# Reading an interface: a nanobody against the thioesterase THEM4

The target is acyl-coenzyme A thioesterase THEM4 from *Desulfatibacillum*, and the binder is a nanobody, a single antibody domain that grips mainly with three loops, CDR1 to CDR3. The structures and the binding effects described here are all model predictions, not experimental findings. Residues are numbered sequentially along each chain shown.

Target sequence: MEETQRIPLPNLEGYNCFACGSANPIGLHMHFFLEGDKVVSDLVLDQNLAGWENLVHGGIISTLMDEIVGWTVITLKRKFFVTRSLNIRYLRPIPVGSKVRVQGKFRSESENGRATIDALLLGPDGRKSATGKAEVAFLSEKRIKEIPQSHQKDMNWLFEQLEIAFNKSALSE

Starting design: QVQLVETGGGLVQPGGSLRLSCTASGFASSFAQETWYRQAPGKQRELVAVISNYGGSTNYTDSVRGRFTISRDNTKNMVYLQMNSLKPEDTAVYYCNVLGVSSWGQGTQVTVSS

In the starting pose, CDR1 lay along the target's Leu76, Lys77 and Arg78. Phe31 packed against Leu76, Lys77 and Phe106, Ala32 paired backbone to backbone with Leu76, and Ser29 hydrogen-bonded to Lys77, Lys79 and Glu109. In CDR2, Ser52 and Ser57 hydrogen-bonded to Glu163, while Tyr54 rested on Phe159 and Glu160. In CDR3, Leu99 sat among Leu34, Leu76 and Phe166, and Ser102 hydrogen-bonded to Asp37. Framework Leu47 packed on Ala170.

This design was the first baseline. Each round altered the current baseline, and only a variant that ranked better replaced it.

## Round 1: phenylalanine 31 to tyrosine

This substitution ranked worse, so the baseline stayed. Phe31 had packed on the target's Leu76, Lys77 and Phe106. The model gave no reliable placement for Tyr31, so its new contacts cannot be read. Tyrosine keeps the ring but adds a polar hydroxyl, which may suit this largely greasy contact less well.

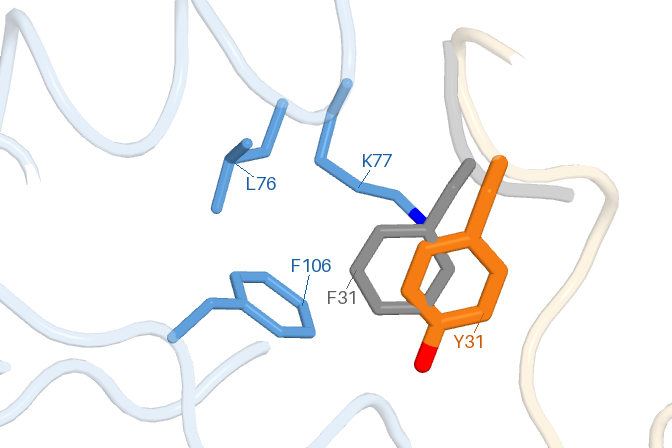
Phenylalanine 31 to tyrosine, with the old side chain in gray, the new one in orange and the target's Leu76, Lys77 and Phe106 in blue. These views use one predicted model apiece and draw its polar contacts as dashes; the text follows the consensus of the predictions, so the two can differ.

## Round 2: serine 29 to glycine, with tyrosine 54 to valine

The pair was predicted to impair binding, and neither substitution was kept. Ser29 had hydrogen-bonded to the target's Lys77, Lys79 and Glu109, and Tyr54 had covered Phe159 and Glu160. Neither replacement was placed with confidence. Glycine has no side chain to hydrogen-bond and valine has no ring, so either loss could have contributed.

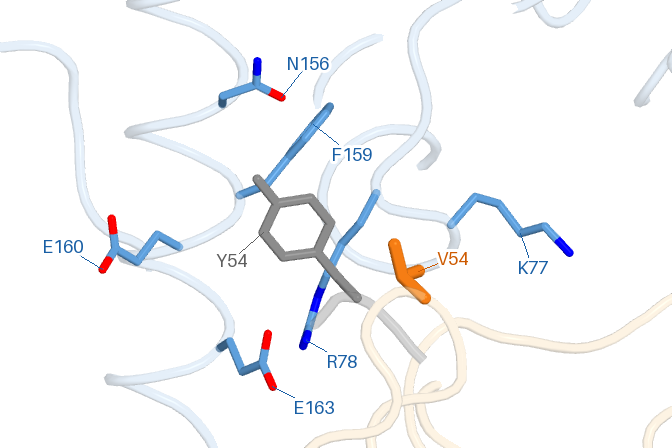
Tyrosine 54 to valine, near the target's Lys77, Arg78, Asn156, Phe159, Glu160 and Glu163.

## Round 3: glycine 100 to threonine, with serine 102 to tyrosine

Here the modelled interaction became much weaker, and the baseline was unchanged. Gly100 had only grazed the target's Gly36, Asp37 and Leu76, while Ser102 had hydrogen-bonded to Asp37. The new residues had no dependable pose. Both are larger than those they replaced, so crowding is a possible reason, though the round cannot say which mattered more.

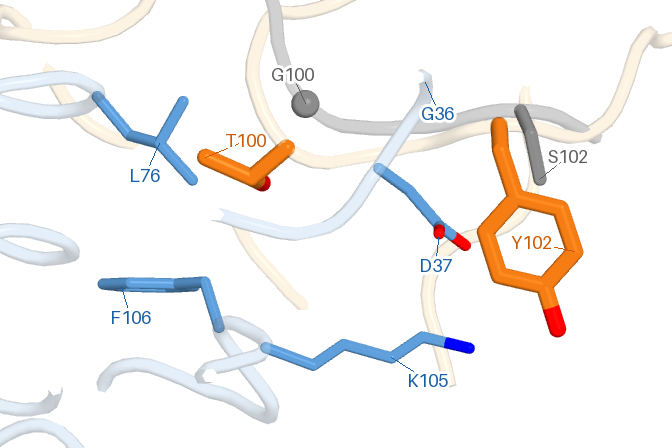
Glycine 100 to threonine and serine 102 to tyrosine, laid onto the earlier design's pose beside the target's Gly36, Asp37, Leu76, Lys105 and Phe106.

## Round 4: tyrosine 54 to phenylalanine, with glycine 100 to proline

This combination ranked far worse and was dropped. Tyr54 had packed on the target's Phe159 and Glu160, a role phenylalanine might be expected to share, and Gly100 had made only slight contact. With both new residues poorly resolved, the contacts do not explain so large a drop or divide it between the two.

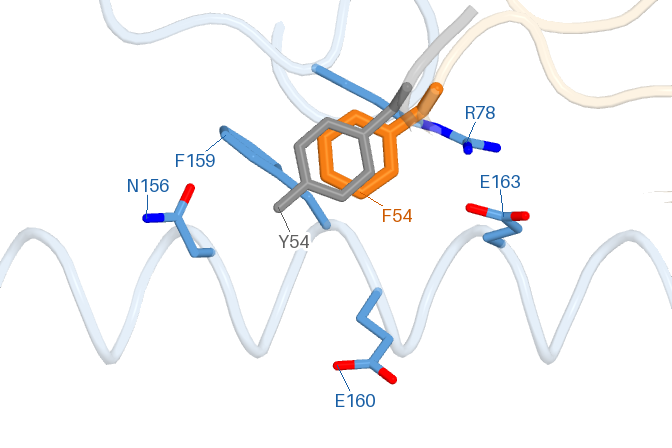
Tyrosine 54 to phenylalanine, near the target's Arg78, Asn156, Phe159, Glu160 and Glu163.

## Round 5: phenylalanine 27 to arginine, with tyrosine 54 to methionine

Binding was predicted to be badly impaired, leaving the baseline in place. Phe27 had brushed the target's Glu109, and Tyr54 had again supplied the packing on Phe159 and Glu160. Neither new side chain settled in the model. Methionine is greasy but not aromatic, which may have cost something at 54. Arginine's charge is opposite to that of Glu109, so charge offers no ready explanation at 27.

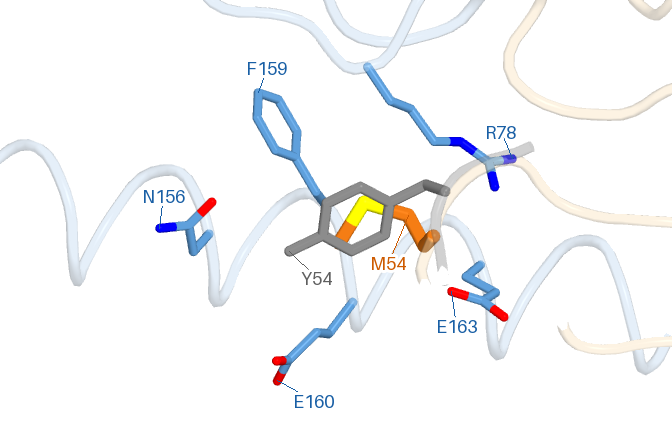
Tyrosine 54 to methionine, near the target's Arg78, Asn156, Phe159, Glu160 and Glu163.

## Round 6: serine 29 to arginine, with leucine 99 to proline

The double variant ranked far worse, and the baseline held. Ser29 had hydrogen-bonded to Lys77, Lys79 and Glu109 of the target, while Leu99 had filled a greasy spot beside Leu34, Leu76 and Phe166. The poses of the replacements were uncertain. Arginine would bring positive charge near two lysines, a plausible penalty, but the change at Leu99 may have mattered as much.

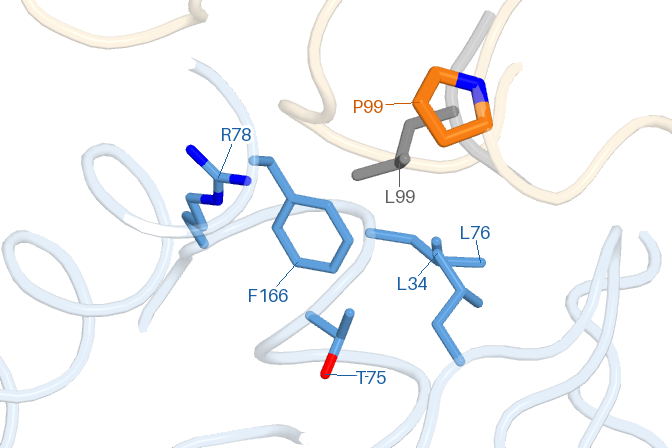
Leucine 99 to proline, laid onto the earlier design's pose beside the target's Leu34, Thr75, Leu76, Arg78 and Phe166.

## Round 7: serine 29 to tryptophan, with phenylalanine 31 to aspartate

Together these made the modelled interaction much weaker, and they were not carried forward. Small, polar Ser29 had hydrogen-bonded to the target, and Phe31 had packed on Leu76, Lys77 and Phe106. The model could not place either newcomer firmly. A charged aspartate is a poor substitute for a greasy ring, which may be part of the reason.

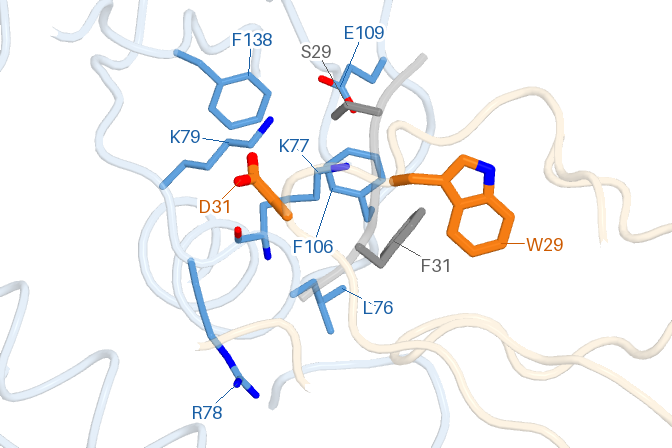
Serine 29 to tryptophan and phenylalanine 31 to aspartate, laid onto the earlier design's pose beside the target's Leu76, Lys77, Arg78, Lys79, Phe106, Glu109 and Phe138.

## Round 8: phenylalanine 31 to valine, with asparagine 59 to aspartate

This pair also ranked far worse, so the baseline did not move. Phe31 had its usual packing on Leu76, Lys77 and Phe106, and Asn59 had packed on the target's Leu171. No trustworthy contacts emerged for Val31 or Asp59. Valine is greasy but much smaller than phenylalanine, so it may have left part of that surface uncovered; the effect of Asp59 cannot be separated.

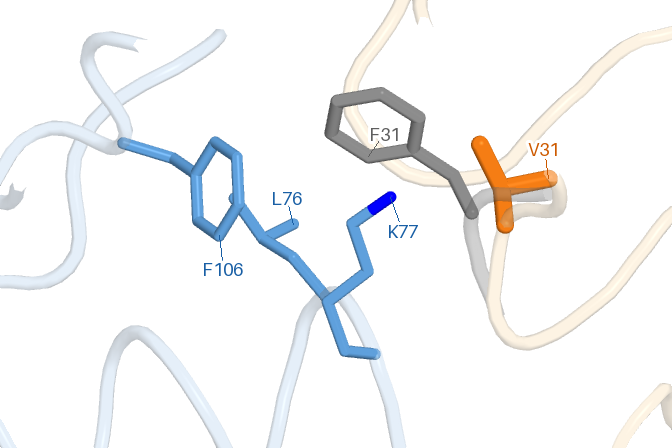
Phenylalanine 31 to valine, near the target's Leu76, Lys77 and Phe106.

## Round 9: serine 30 to threonine

On its own, this substitution was predicted to impair binding severely, and Ser30 was retained. The backbone of Ser30 had hydrogen-bonded to the target's Lys77. Threonine keeps the hydroxyl and adds only a methyl group, and its pose was unclear. The listed contacts do not account for such a large effect from so small a change.

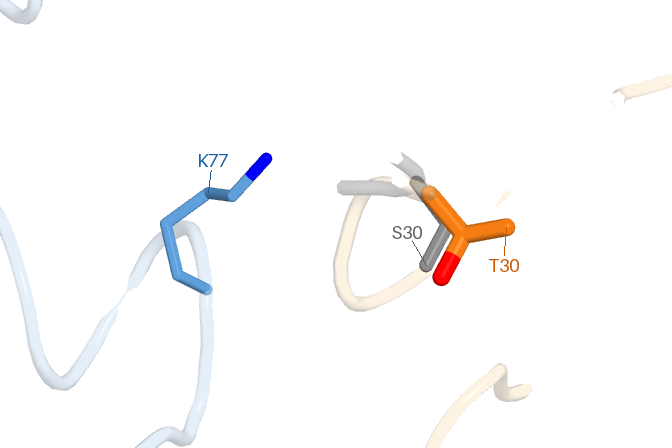
Serine 30 to threonine, near the target's Lys77.

## Round 10: phenylalanine 31 to leucine, with alanine 32 to lysine

The two substitutions ranked far worse together and were set aside. Phe31 had packed on the target's Leu76, Lys77 and Phe106; Ala32 had paired with Leu76 through its backbone and touched Lys77 and Arg78. Neither replacement had a well-defined position. Lysine would add positive charge beside Lys77 and Arg78, a likely source of repulsion, though the loss of the ring at 31 may also have counted.

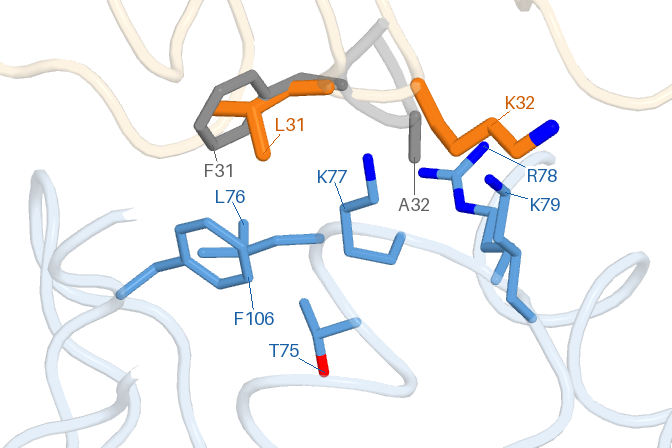
Phenylalanine 31 to leucine and alanine 32 to lysine, near the target's Thr75, Leu76, Lys77, Arg78, Lys79 and Phe106.

## Round 11: glycine 55 to lysine

This single substitution ranked better and became the new baseline. Gly55 had made only slight contact with the target's Glu163, whereas Lys55 formed a salt bridge with Glu160. Elsewhere, Asn59 lost its packing on Leu171 and Ser102 lost its contacts with Asp37. The new pairing of opposite charges probably outweighed those losses.

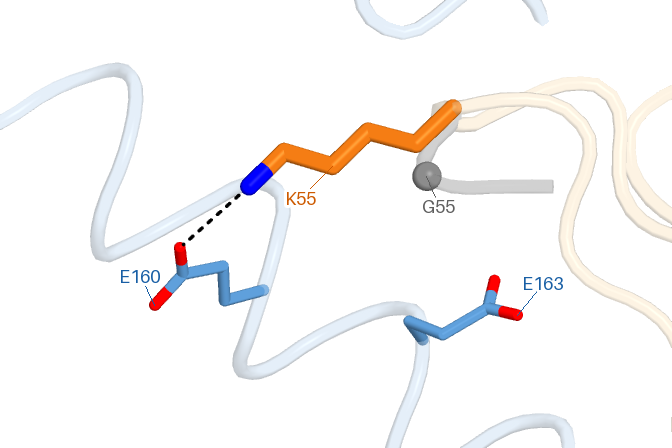
Glycine 55 to lysine, near the target's Glu160 and Glu163.

## Round 12: tyrosine 54 to arginine, with serine 102 to glutamate

Against the Lys55 baseline, this pair ranked far worse and was not kept. Tyr54 now packed on the target's Arg78, Phe159, Glu160 and Glu163, while Ser102 only skimmed Glu2 and Gly36. The poses of the new side chains were unresolved. Glutamate would sit near Glu2 with the same charge, which may have hurt, but losing the Tyr54 ring is an equally open possibility.

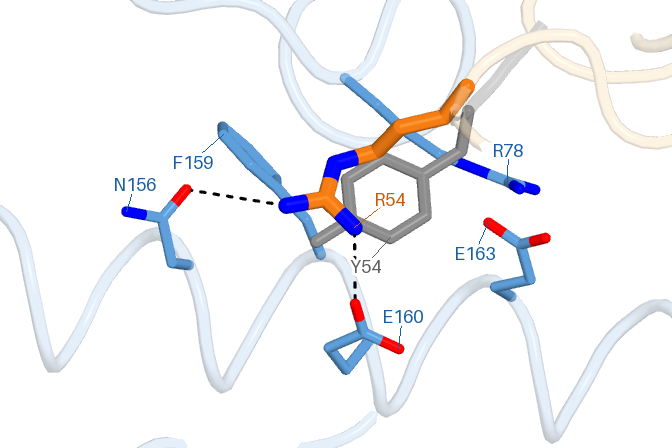
Tyrosine 54 to arginine, near the target's Arg78, Asn156, Phe159, Glu160 and Glu163.

## Round 13: asparagine 53 to arginine, with tyrosine 54 to serine

The modelled interaction again became much weaker, and the Lys55 baseline stayed. Asn53 had hydrogen-bonded to the backbone of the target's Leu76 and to Arg78, next to the broad packing of Tyr54. Neither substitute was positioned confidently. Serine is far too small to cover what tyrosine covered, a probable contributor, while the share due to Arg53 is unknown.

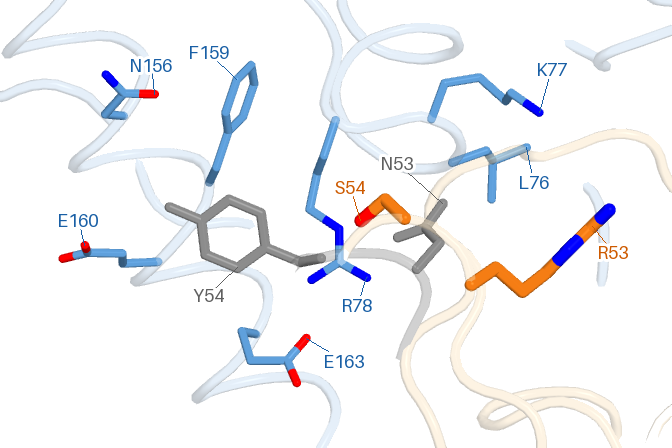
Asparagine 53 to arginine and tyrosine 54 to serine, laid onto the earlier design's pose beside the target's Leu76, Lys77, Arg78, Asn156, Phe159, Glu160 and Glu163.

## Round 14: glutamine 33 to tyrosine, with serine 102 to aspartate

This variant ranked far worse, and the baseline remained as it was. Gln33 had packed on the target's Phe166 and hydrogen-bonded to Asn167. Tyr33 kept both contacts and added others with Arg78 and Glu163, and Asn59 regained its packing on Leu171. Asp102, however, came close to the target's Asp37. Repulsion between these like charges may have contributed, and the round shows that more contacts need not mean a better rank.

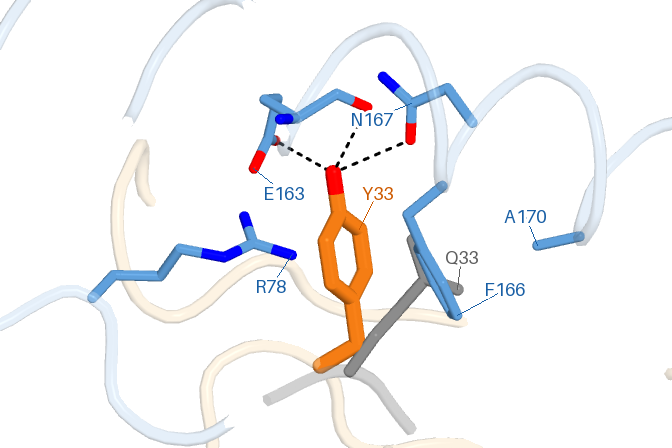
Glutamine 33 to tyrosine, near the target's Arg78, Glu163, Phe166, Asn167 and Ala170.

## Round 15: serine 30 to aspartate, with alanine 32 to glycine

Binding was predicted to suffer greatly, so both original residues stayed. In this baseline Ser30 only grazed the target's Lys77, while Ala32 packed on Leu76 and hydrogen-bonded to Arg78 through its backbone. The replacements had no settled pose. Glycine lacks the methyl group that alanine offered to Leu76, one possible loss, but the effect cannot be assigned to either substitution.

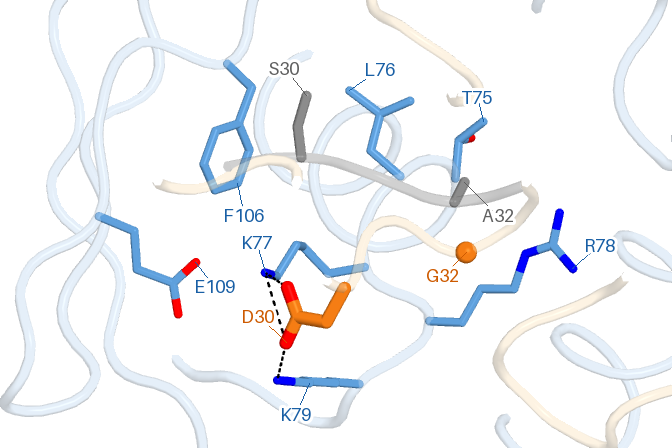
Serine 30 to aspartate and alanine 32 to glycine, near the target's Thr75, Leu76, Lys77, Arg78, Lys79, Phe106 and Glu109.

## Round 16: serine 57 to arginine, with valine 101 to arginine

The pair ranked better, and both arginines were carried into a new baseline. Ser57 had hydrogen-bonded to the target's Glu163; Arg57 instead formed a salt bridge with Glu160. Val101 had barely met Gly36, whereas Arg101 formed a salt bridge with Glu2. Gly100 also gained a backbone pairing with Gln5, and Ser103 packed on Glu2. Opposite charges plausibly helped at both sites, though their shares are unknown.

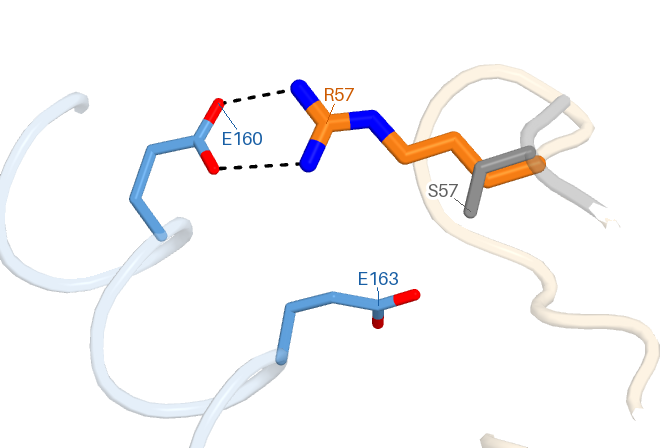
Serine 57 to arginine, near the target's Glu160 and Glu163.

## Round 17: serine 29 to asparagine, with glycine 100 to proline

This combination was predicted to improve binding and became the baseline. Ser29 no longer had a steady contact in the preceding pose, and Asn29 packed on the target's Phe106. Pro100 gave up backbone hydrogen bonds to Gln5 and Gly36 but packed on Asp37 and Leu76. Arg101 gained a salt bridge with Glu173, while Ser103 lost its contact with Glu2. The added packing and charge pairing may explain the gain, without showing which substitution drove it.

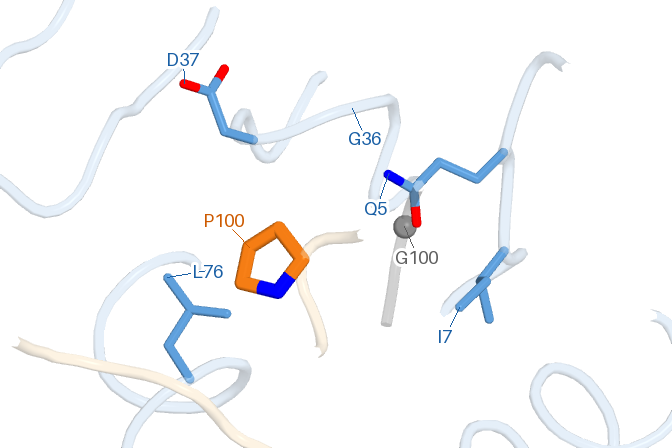
Glycine 100 to proline, near the target's Gln5, Ile7, Gly36, Asp37 and Leu76.

## The best design

The round 17 variant was the best overall, ranking far better than the starting design. It carries five substitutions: Asn29, Lys55, Arg57, Pro100 and Arg101.

Final design: QVQLVETGGGLVQPGGSLRLSCTASGFANSFAQETWYRQAPGKQRELVAVISNYKGRTNYTDSVRGRFTISRDNTKNMVYLQMNSLKPEDTAVYYCNVLPRSSWGQGTQVTVSS

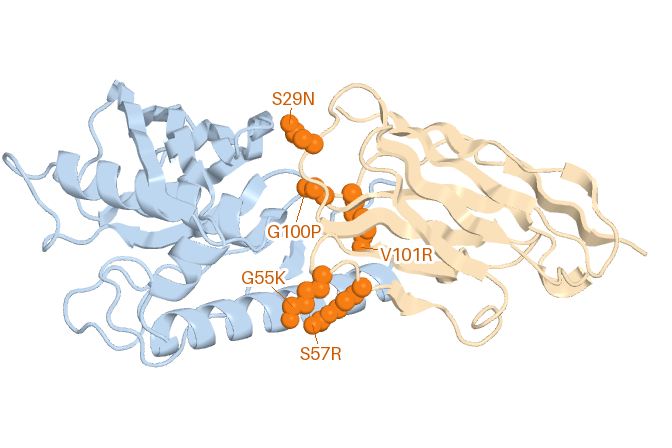
The whole complex, with the target in pale blue, the binder in pale orange and the side chains that differ from the start as orange spheres.

## What this target wants from a binder

The predictions favor positive charge facing the target's acidic residues. Lys55 has the clearest support because it was tested alone; it and Arg57 both reach Glu160, and Arg101 reaches Glu173. Negative charge at binder position 102, near the target's Glu2 and Asp37, is best avoided, although both acidic variants there came with a second substitution.

Position 54 appears to want tyrosine, which packs on Arg78, Phe159, Glu160 and Glu163. Five replacements fared worse, but always with a partner. Leu99 supplies a greasy side chain to Ile7, Leu34 and Phe166, and Leu47 does the same for Ala170 and Leu171. Asn53 and Gln33 add polar contacts with Leu76, Arg78 and Asn167.

In CDR1, the predictions favor keeping Phe31, where even tyrosine alone ranked worse, and Ser30, where threonine alone ranked far worse. A small residue at 32 also looks sensible, though alanine did better than glycine in a paired test. At 29, asparagine was accepted, while glycine, arginine and tryptophan came in losing pairs.

Proline 100 carries a caution: it was part of a losing pair in one baseline and a winning pair in another. A substitution's predicted value depends on its surroundings, so it is worth retesting when the baseline changes.